# Nanobody variants against an actinomycete ANTAR domain protein

An exposed helical aspartate sits beside a largely hydrophobic patch on the target, an ANTAR domain-containing protein from Actinomycetes. The binder is a nanobody (VHH) modelled across both features. All structures and binding outcomes here are computed predictions, and none has been measured.

Target sequence: MGTSSELNGVLSERHVIAIAVGMLMQRCKLRRIDATRRLTQVATVSKVSMFDAASLLIDTHPRPLRPEYN

Starting nanobody: QVQLQESGGGLVQAGGSLRLSCTTSGRTFSIRVSSWFRQAPGEEREFVGAISSSGGRTYYADSVKGRFTISRDNAKNTFYLQMNSLKTEDTAVYYCAAGGKDILTSASAYDYWGQGTQVTVSS

A model of the two together, with the target as the first chain:
């Protein structure tokens, strides 16, 4: 199960990073490459992983995870 | 407007422990993230860690993972940095910060700062 577990873990991290990049694109009016660069630069300067930087951004900025309901 | 005040700094030998406190006051009900930064002489402020929502998830710089723990007591409007297994390279002025936007591991993301407390780790 190591291979399957590791693959699922990798996909989860990439998914979280992609969500954070998408949030930056939307909120800061950035192209994907620029949003990715900004996240990467902050993670590097702050000496945290891309996943942790992305996770903190998502955790502290409310965003619907599902379509809104009436 | 939010006011922050650190306390608990001091001199400690390598391998020792310290607990820092940051007391918040003012319009604190909208703060979603609180964090600790540190600054050694001649260096820029460095992210140490953060706690989001009411004592929720915590995040740490790689250099302090496993040694430092952030917690929050909302009833006291206070959050803490427990520092264990201290090293001489942990010597710095420690600042708490609160509020902010965008990517919250960056010092520029925070609106409110304390005045700092000195931590000195001797060998």
């Amino acid at each position: 199960m190591g291979t399957s577990s590791e693959l699922n873990g990798v996909l989860s991290e990439r998914h979280v990073i992609a969500i954070a990049v998408g949030m930056l694109m939307q909120r800061c009016k950035l192209r994907r490459i620029d949003a990715t660069r900004r996240l990467t630069q902050v993670a590097t300067v702050s000496k945290v992983s891309m996943f942790d930087a992305a996770s903190l951004l998502i955790d502290t900025h409310p965003r619907p995870l599902r379509p809104e309901y009436n | 407007q939010v006011q922050l005040q650190e306390s608990g700094g001091g001199l400690v030998q390598a391998g020792g422990s310290l607990r820092l406190s940051c007391t918040t006051s003012g319009r604190t009900f909208s703060i979603r993230v609180s964090s600790w930064f540190r600054q050694a002489p001649g260096e820029e402020r460095e992210f140490v860690g953060a706690i989001s929502s009411s004592g929720g998830r915590t995040y740490y710089a790689d250099s302090v993972k496993g040694r430092f723990t952030i917690s929050r007591d909302n009833a006291k409007n206070t959050f803490y940095l427990q520092m264990n297994s201290l090293k001489t390279e942990d010597t710095a002025v420690y600042y708490c910060a609160a509020g902010g936007k965008d990517i919250l591991t960056s010092a520029s993301a925070y609106d409110y700062w304390g005045q700092g407390t000195q931590v000195t780790v001797s060998s």

Numbering runs sequentially along each chain and follows no antibody scheme. In the starting model, the aspartate, target D59, meets binder S52 and Y59 of CDR2. CDR1 lies over target T60. In CDR3, I103 sits among target L24, R38, L39 and V42, while T105 reaches target S46 and V48. Each variant is built on, and compared with, the template, meaning the best design so far.

## CDR3 and CDR2 at the polar margins

The CDR3 double mutation K101S/D102P is predicted to bind much more weakly than the starting design. Binder K101 only grazes target H61, but D102 forms a salt bridge with target R38 and a backbone hydrogen bond to H61. The variant has no reliable bound model. Proline removes both the charge and the backbone NH and may distort the loop, although its effect cannot be separated from that of K101S.

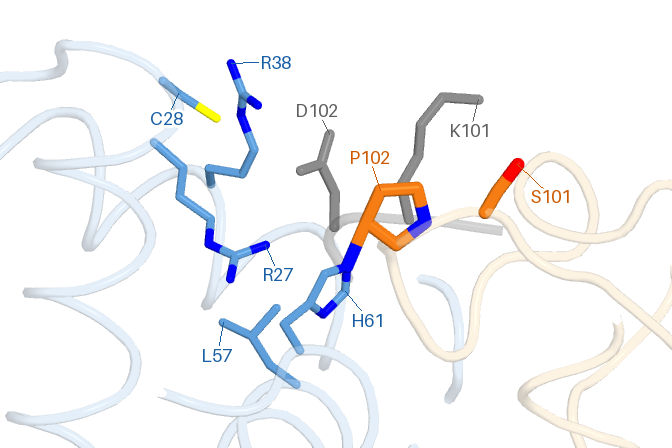
K101S/D102P near target R27, R38 and H61, with old side chains in gray, new ones in orange and target residues in blue. Each close-up shows one of several predicted models, with close polar atoms joined by dashes; a bond that most other predictions lack is treated as absent in the text.

G55S, in CDR2, is expected to help. The glycine has no steady contact with the target, whereas the serine hydrogen-bonds to target D59. A short hydroxyl side chain suits an exposed carboxylate, and this gain appears to outweigh the loss of a hydrogen bond from binder Y59 to the backbone of target S55. This variant becomes the template.

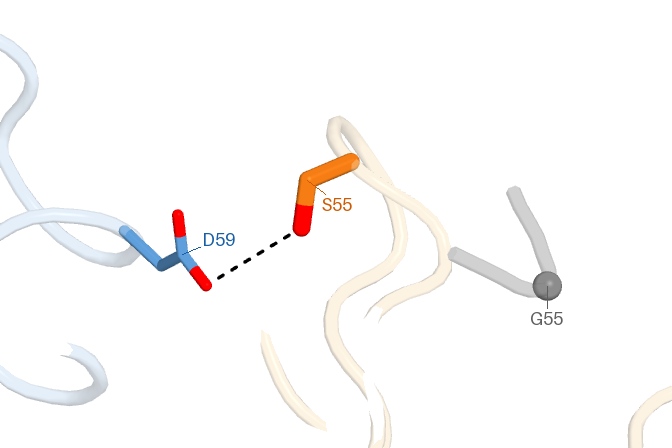
G55S beside target D59, with the old binder laid onto the new pose.

D102S/S106G, in CDR3, gives a poorer predicted binder. In the current template, binder D102 only brushes target R27, C28, L57 and H61, and serine keeps just the touch on L57. Binder position 106 makes marginal contact before and after. These small differences explain little; lost charge or a more flexible loop could be responsible.

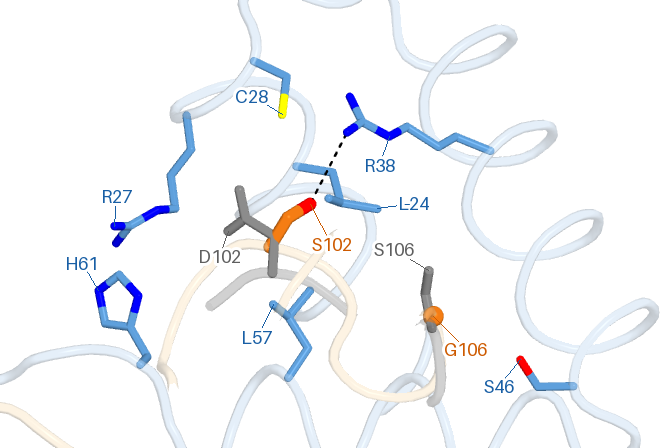
D102S/S106G with nearby target residues, including R27, R38, S46 and L57.

With D102G/T105S, predicted binding is greatly diminished, and the nanobody cannot be placed with confidence. In the template, binder T105 hydrogen-bonds to target S46 through both backbone and side chain and rests against V48. Serine lacks threonine's methyl group, and glycine at 102 may loosen the same loop, so either mutation could contribute.

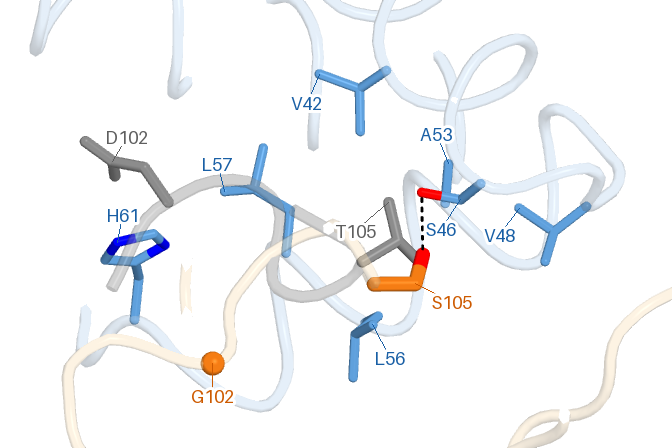
D102G/T105S with target V42, S46, V48, L57 and H61 among the residues drawn.

## The helical face and its borders

V33Y, in CDR1, is expected to be a far weaker binder. Binder V33 lies in light contact with target L56 and T60, and the tyrosine variant yields no dependable complex. There is probably too little room for an aromatic ring so close to the helix.

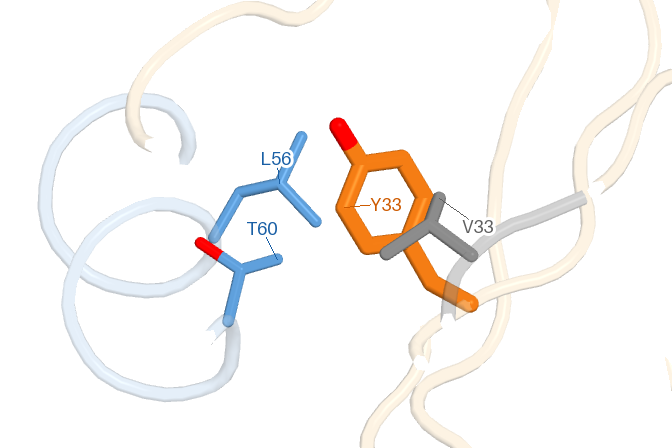
V33Y next to target L56 and T60.

T105S on its own is predicted to bind more weakly. The serine retains the backbone hydrogen bond to target S46 but loses the side-chain bond and the packing against V48. New contact between binder S106 and target V42 does not compensate. Threonine's methyl group probably both covers V48 and helps orient the hydroxyl. The penalty is smaller than for D102G/T105S, which suggests that D102G adds its own cost in that pair.

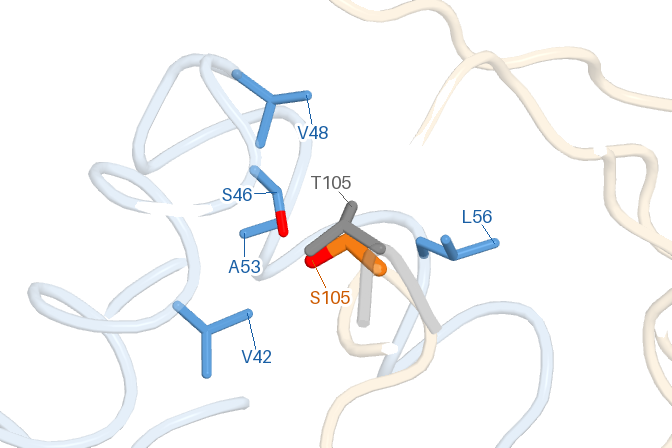
T105S among target V42, S46, V48, A53 and L56.

S55N/D102I, spanning CDR2 and CDR3, is expected to hurt. Asparagine gives up the serine's hydrogen bond to target D59, while isoleucine replaces an acidic group with nonpolar contact to target L57. Binder I103 also loses its packing against target L39. New salt bridges, from binder E46 to target K47 and from binder R57 to target D59, appear insufficient to offset these changes. The cost cannot be assigned to either mutation alone.

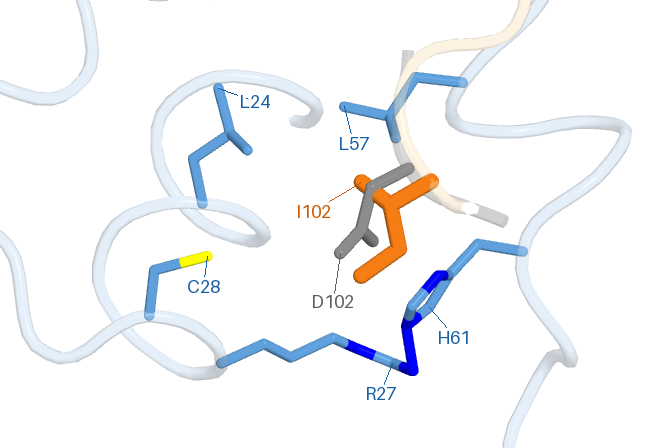
D102I near target L24, R27, C28, L57 and H61.

T105Y makes a much poorer predicted binder. The threonine's hydrogen bonds to target S46 and its fit against V48 give way to a model with no settled binding mode. Taken with T105S, this suggests a closely fitted site that serine underfills and tyrosine overfills.

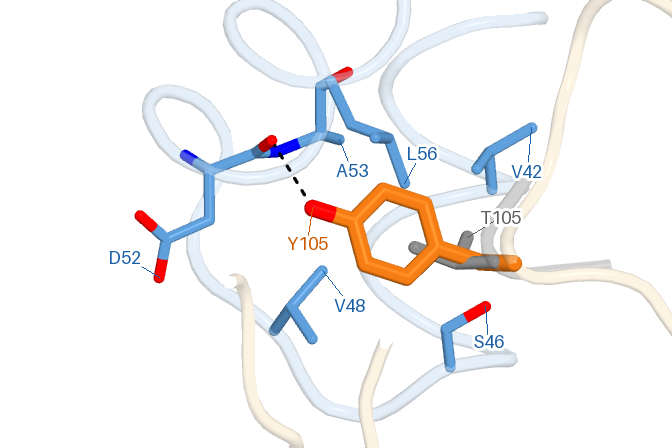
T105Y with surrounding target residues, including V42, S46, V48 and L56.

S55K leaves predicted binding about the same, and the template keeps its serine. The hydrogen bond to target D59 disappears, and the lysine finds no steady partner. The contacts do not explain this tolerance, though a diffuse attraction between lysine and the acidic surface might make up for the lost bond.

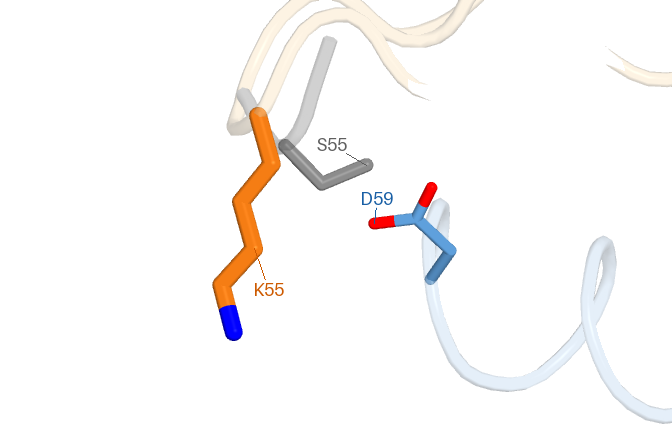
Binder mutation S55K beside target D59.

Y59Q, in CDR2, is predicted to diminish binding sharply. The binder's tyrosine lies across target D52, S55 and L56 and hydrogen-bonds to target D59; with glutamine, no credible complex emerges. Glutamine can form hydrogen bonds, but it probably lacks the reach and broad, flat surface that let tyrosine do both jobs.

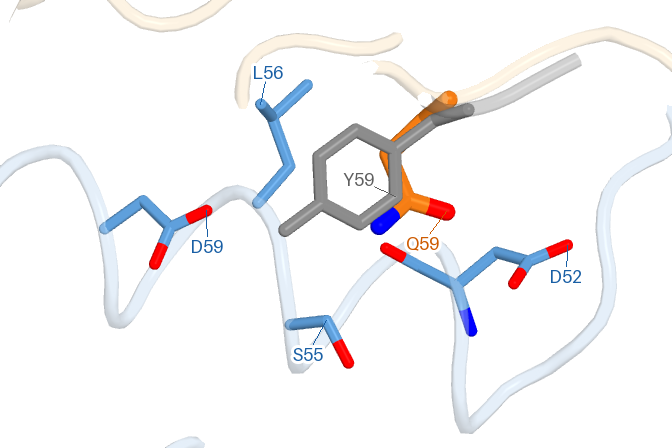
Y59Q facing target D52, S55, L56 and D59.

A50E/T105H is expected to bind far more weakly. In the template, A50 of CDR2 sits against target L56, and T105 of CDR3 engages target S46 and V48. The variant's position on the target is uncertain. Glutamate would bring a charge against a leucine, and histidine would put a ring in threonine's compact site, so either could be disruptive.

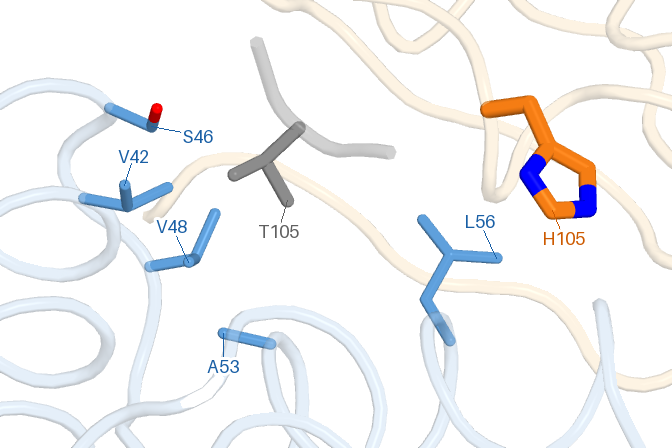
T105H near target V42, S46 and V48, with the variant laid onto the earlier design's pose.

## The helix end around target D59 and H61

D102Q is a poorer predicted binder than the template. The glutamine gains a hydrogen bond to target R38, where the aspartate has only glancing contacts with R27, C28, L57 and H61. An added bond is thus no guarantee of improvement. With target R27 and R38 nearby, the negative charge probably matters even without a steady salt bridge, consistent with the lower ranking of every variant that replaces D102.

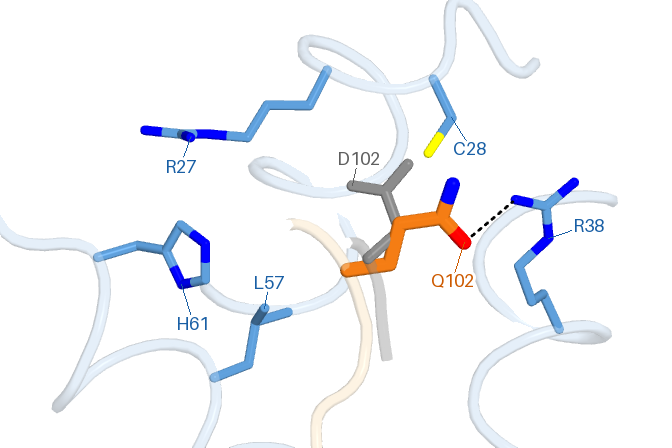
D102Q among target R27, C28, R38, L57 and H61.

K101G, in CDR3, is expected to make little difference and is not carried forward. The lysine only skims target R27 and H61, while the glycine makes a backbone hydrogen bond to H61. The side chain appears dispensable, and added flexibility may cancel any benefit of the new bond. This also points to D102P as the likelier cause of the K101S/D102P result.

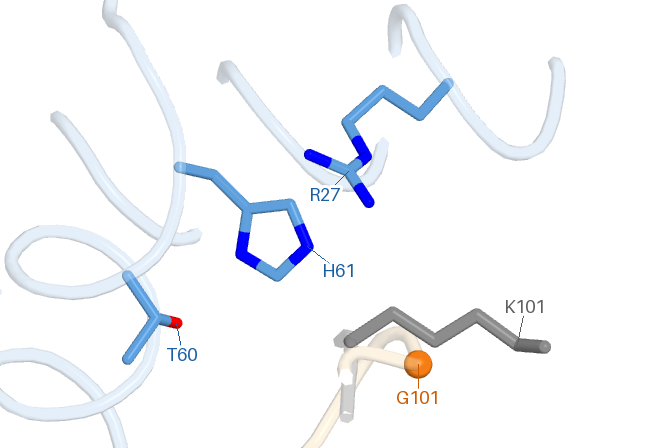
K101G near target R27, T60 and H61.

For S52H, in CDR2, the prediction is much weaker binding. Binder S52 fits closely against target D59, and the histidine variant has no well-defined docking. An imidazole ring is likely too large for this spot and may disturb the neighbouring hydrogen bonds from binder S55 and Y59.

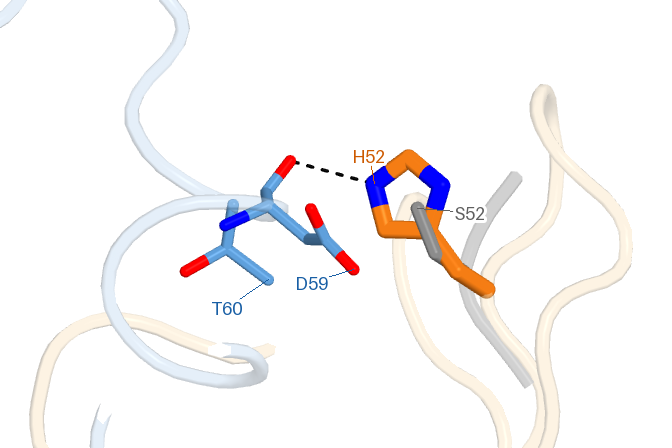
S52H beside target D59 and T60.

R32N/S54R, in CDR1 and CDR2, is predicted to boost binding. Asparagine preserves the hydrogen bond to the backbone of target T60 but gives up the packing against T60 and P62. At binder position 54, a serine that scarcely reaches target D59 becomes an arginine that lies against it and hydrogen-bonds to the backbone of I58 and D59. Binder A50 meanwhile loses its packing against target L56. Arginine suits the free carbonyls at a helix end and may drive the gain, but neither mutation is tested alone. Both enter the template.

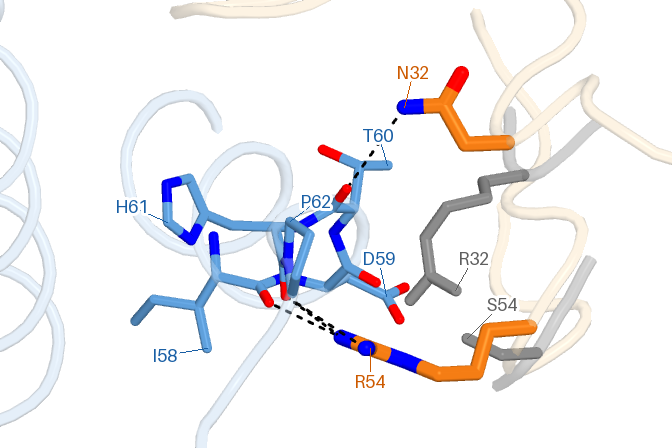
R32N/S54R along target I58, D59, T60, H61 and P62.

## The hydrophobic pocket under CDR3

I103L is predicted to bind more tightly and is carried forward. Leucine contacts the same target residues as isoleucine: L24, R38, L39 and V42. The differences lie elsewhere, as binder A50 regains target L56, binder S52 hydrogen-bonds to the backbone of target D59, and binder D102 forms a salt bridge with target R27. Moving the side-chain branch one carbon outward may let the whole nanobody seat better, although the pocket contacts alone do not show this.

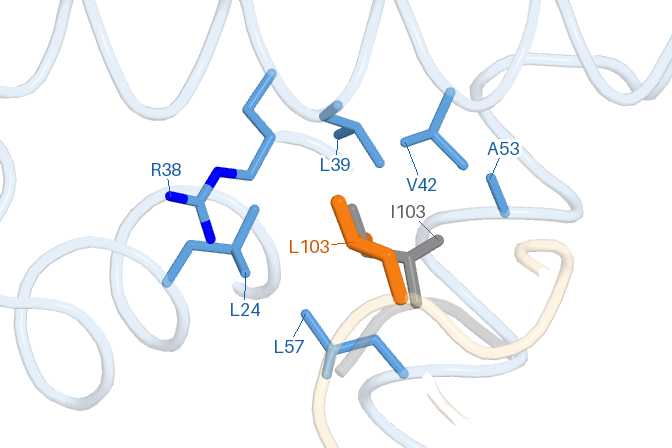
I103L among target L24, R38, L39, V42, A53 and L57.

## The interface as a whole

The best design carries R32N/S54R/G55S/I103L. It is expected to be a much stronger binder than the starting nanobody, and its interface is modelled with confidence.

Final sequence: QVQLQESGGGLVQAGGSLRLSCTTSGRTFSINVSSWFRQAPGEEREFVGAISSRSGRTYYADSVKGRFTISRDNAKNTFYLQMNSLKTEDTAVYYCAAGGKDLLTSASAYDYWGQGTQVTVSS

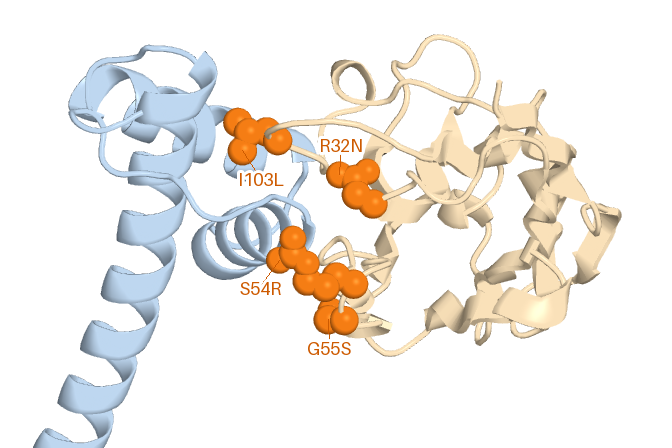
The whole final complex, with the target in pale blue, the binder in pale orange and the side chains that differ from the start as orange spheres.

The predictions favor a binder that surrounds target D59 with hydrogen-bond donors and close packing. In CDR2, this means a small serine at 52, tyrosine at 59 and serine in preference to glycine at 55, where lysine is also tolerated. Binder R54, which in the final model keeps its packing against target D59 without the backbone bonds, is favored together with N32.

In CDR3, the models prefer leucine at 103 for the hydrophobic pocket, threonine at 105 for target S46 and V48, and aspartate at 102 near target R27 and R38. Nonpolar binder residues V33, A50 and L104 cover target L56 and T60 between them. Further contacts, untested by mutation, join binder F47 to target V48, binder D62 to the backbone of target K47, and binder R57 and K65 to target D52.

The predictions disfavor rings at binder positions 33, 52 and 105, loss of the aromatic ring at 59 or the methyl group at 105, and removal of the negative charge at 102.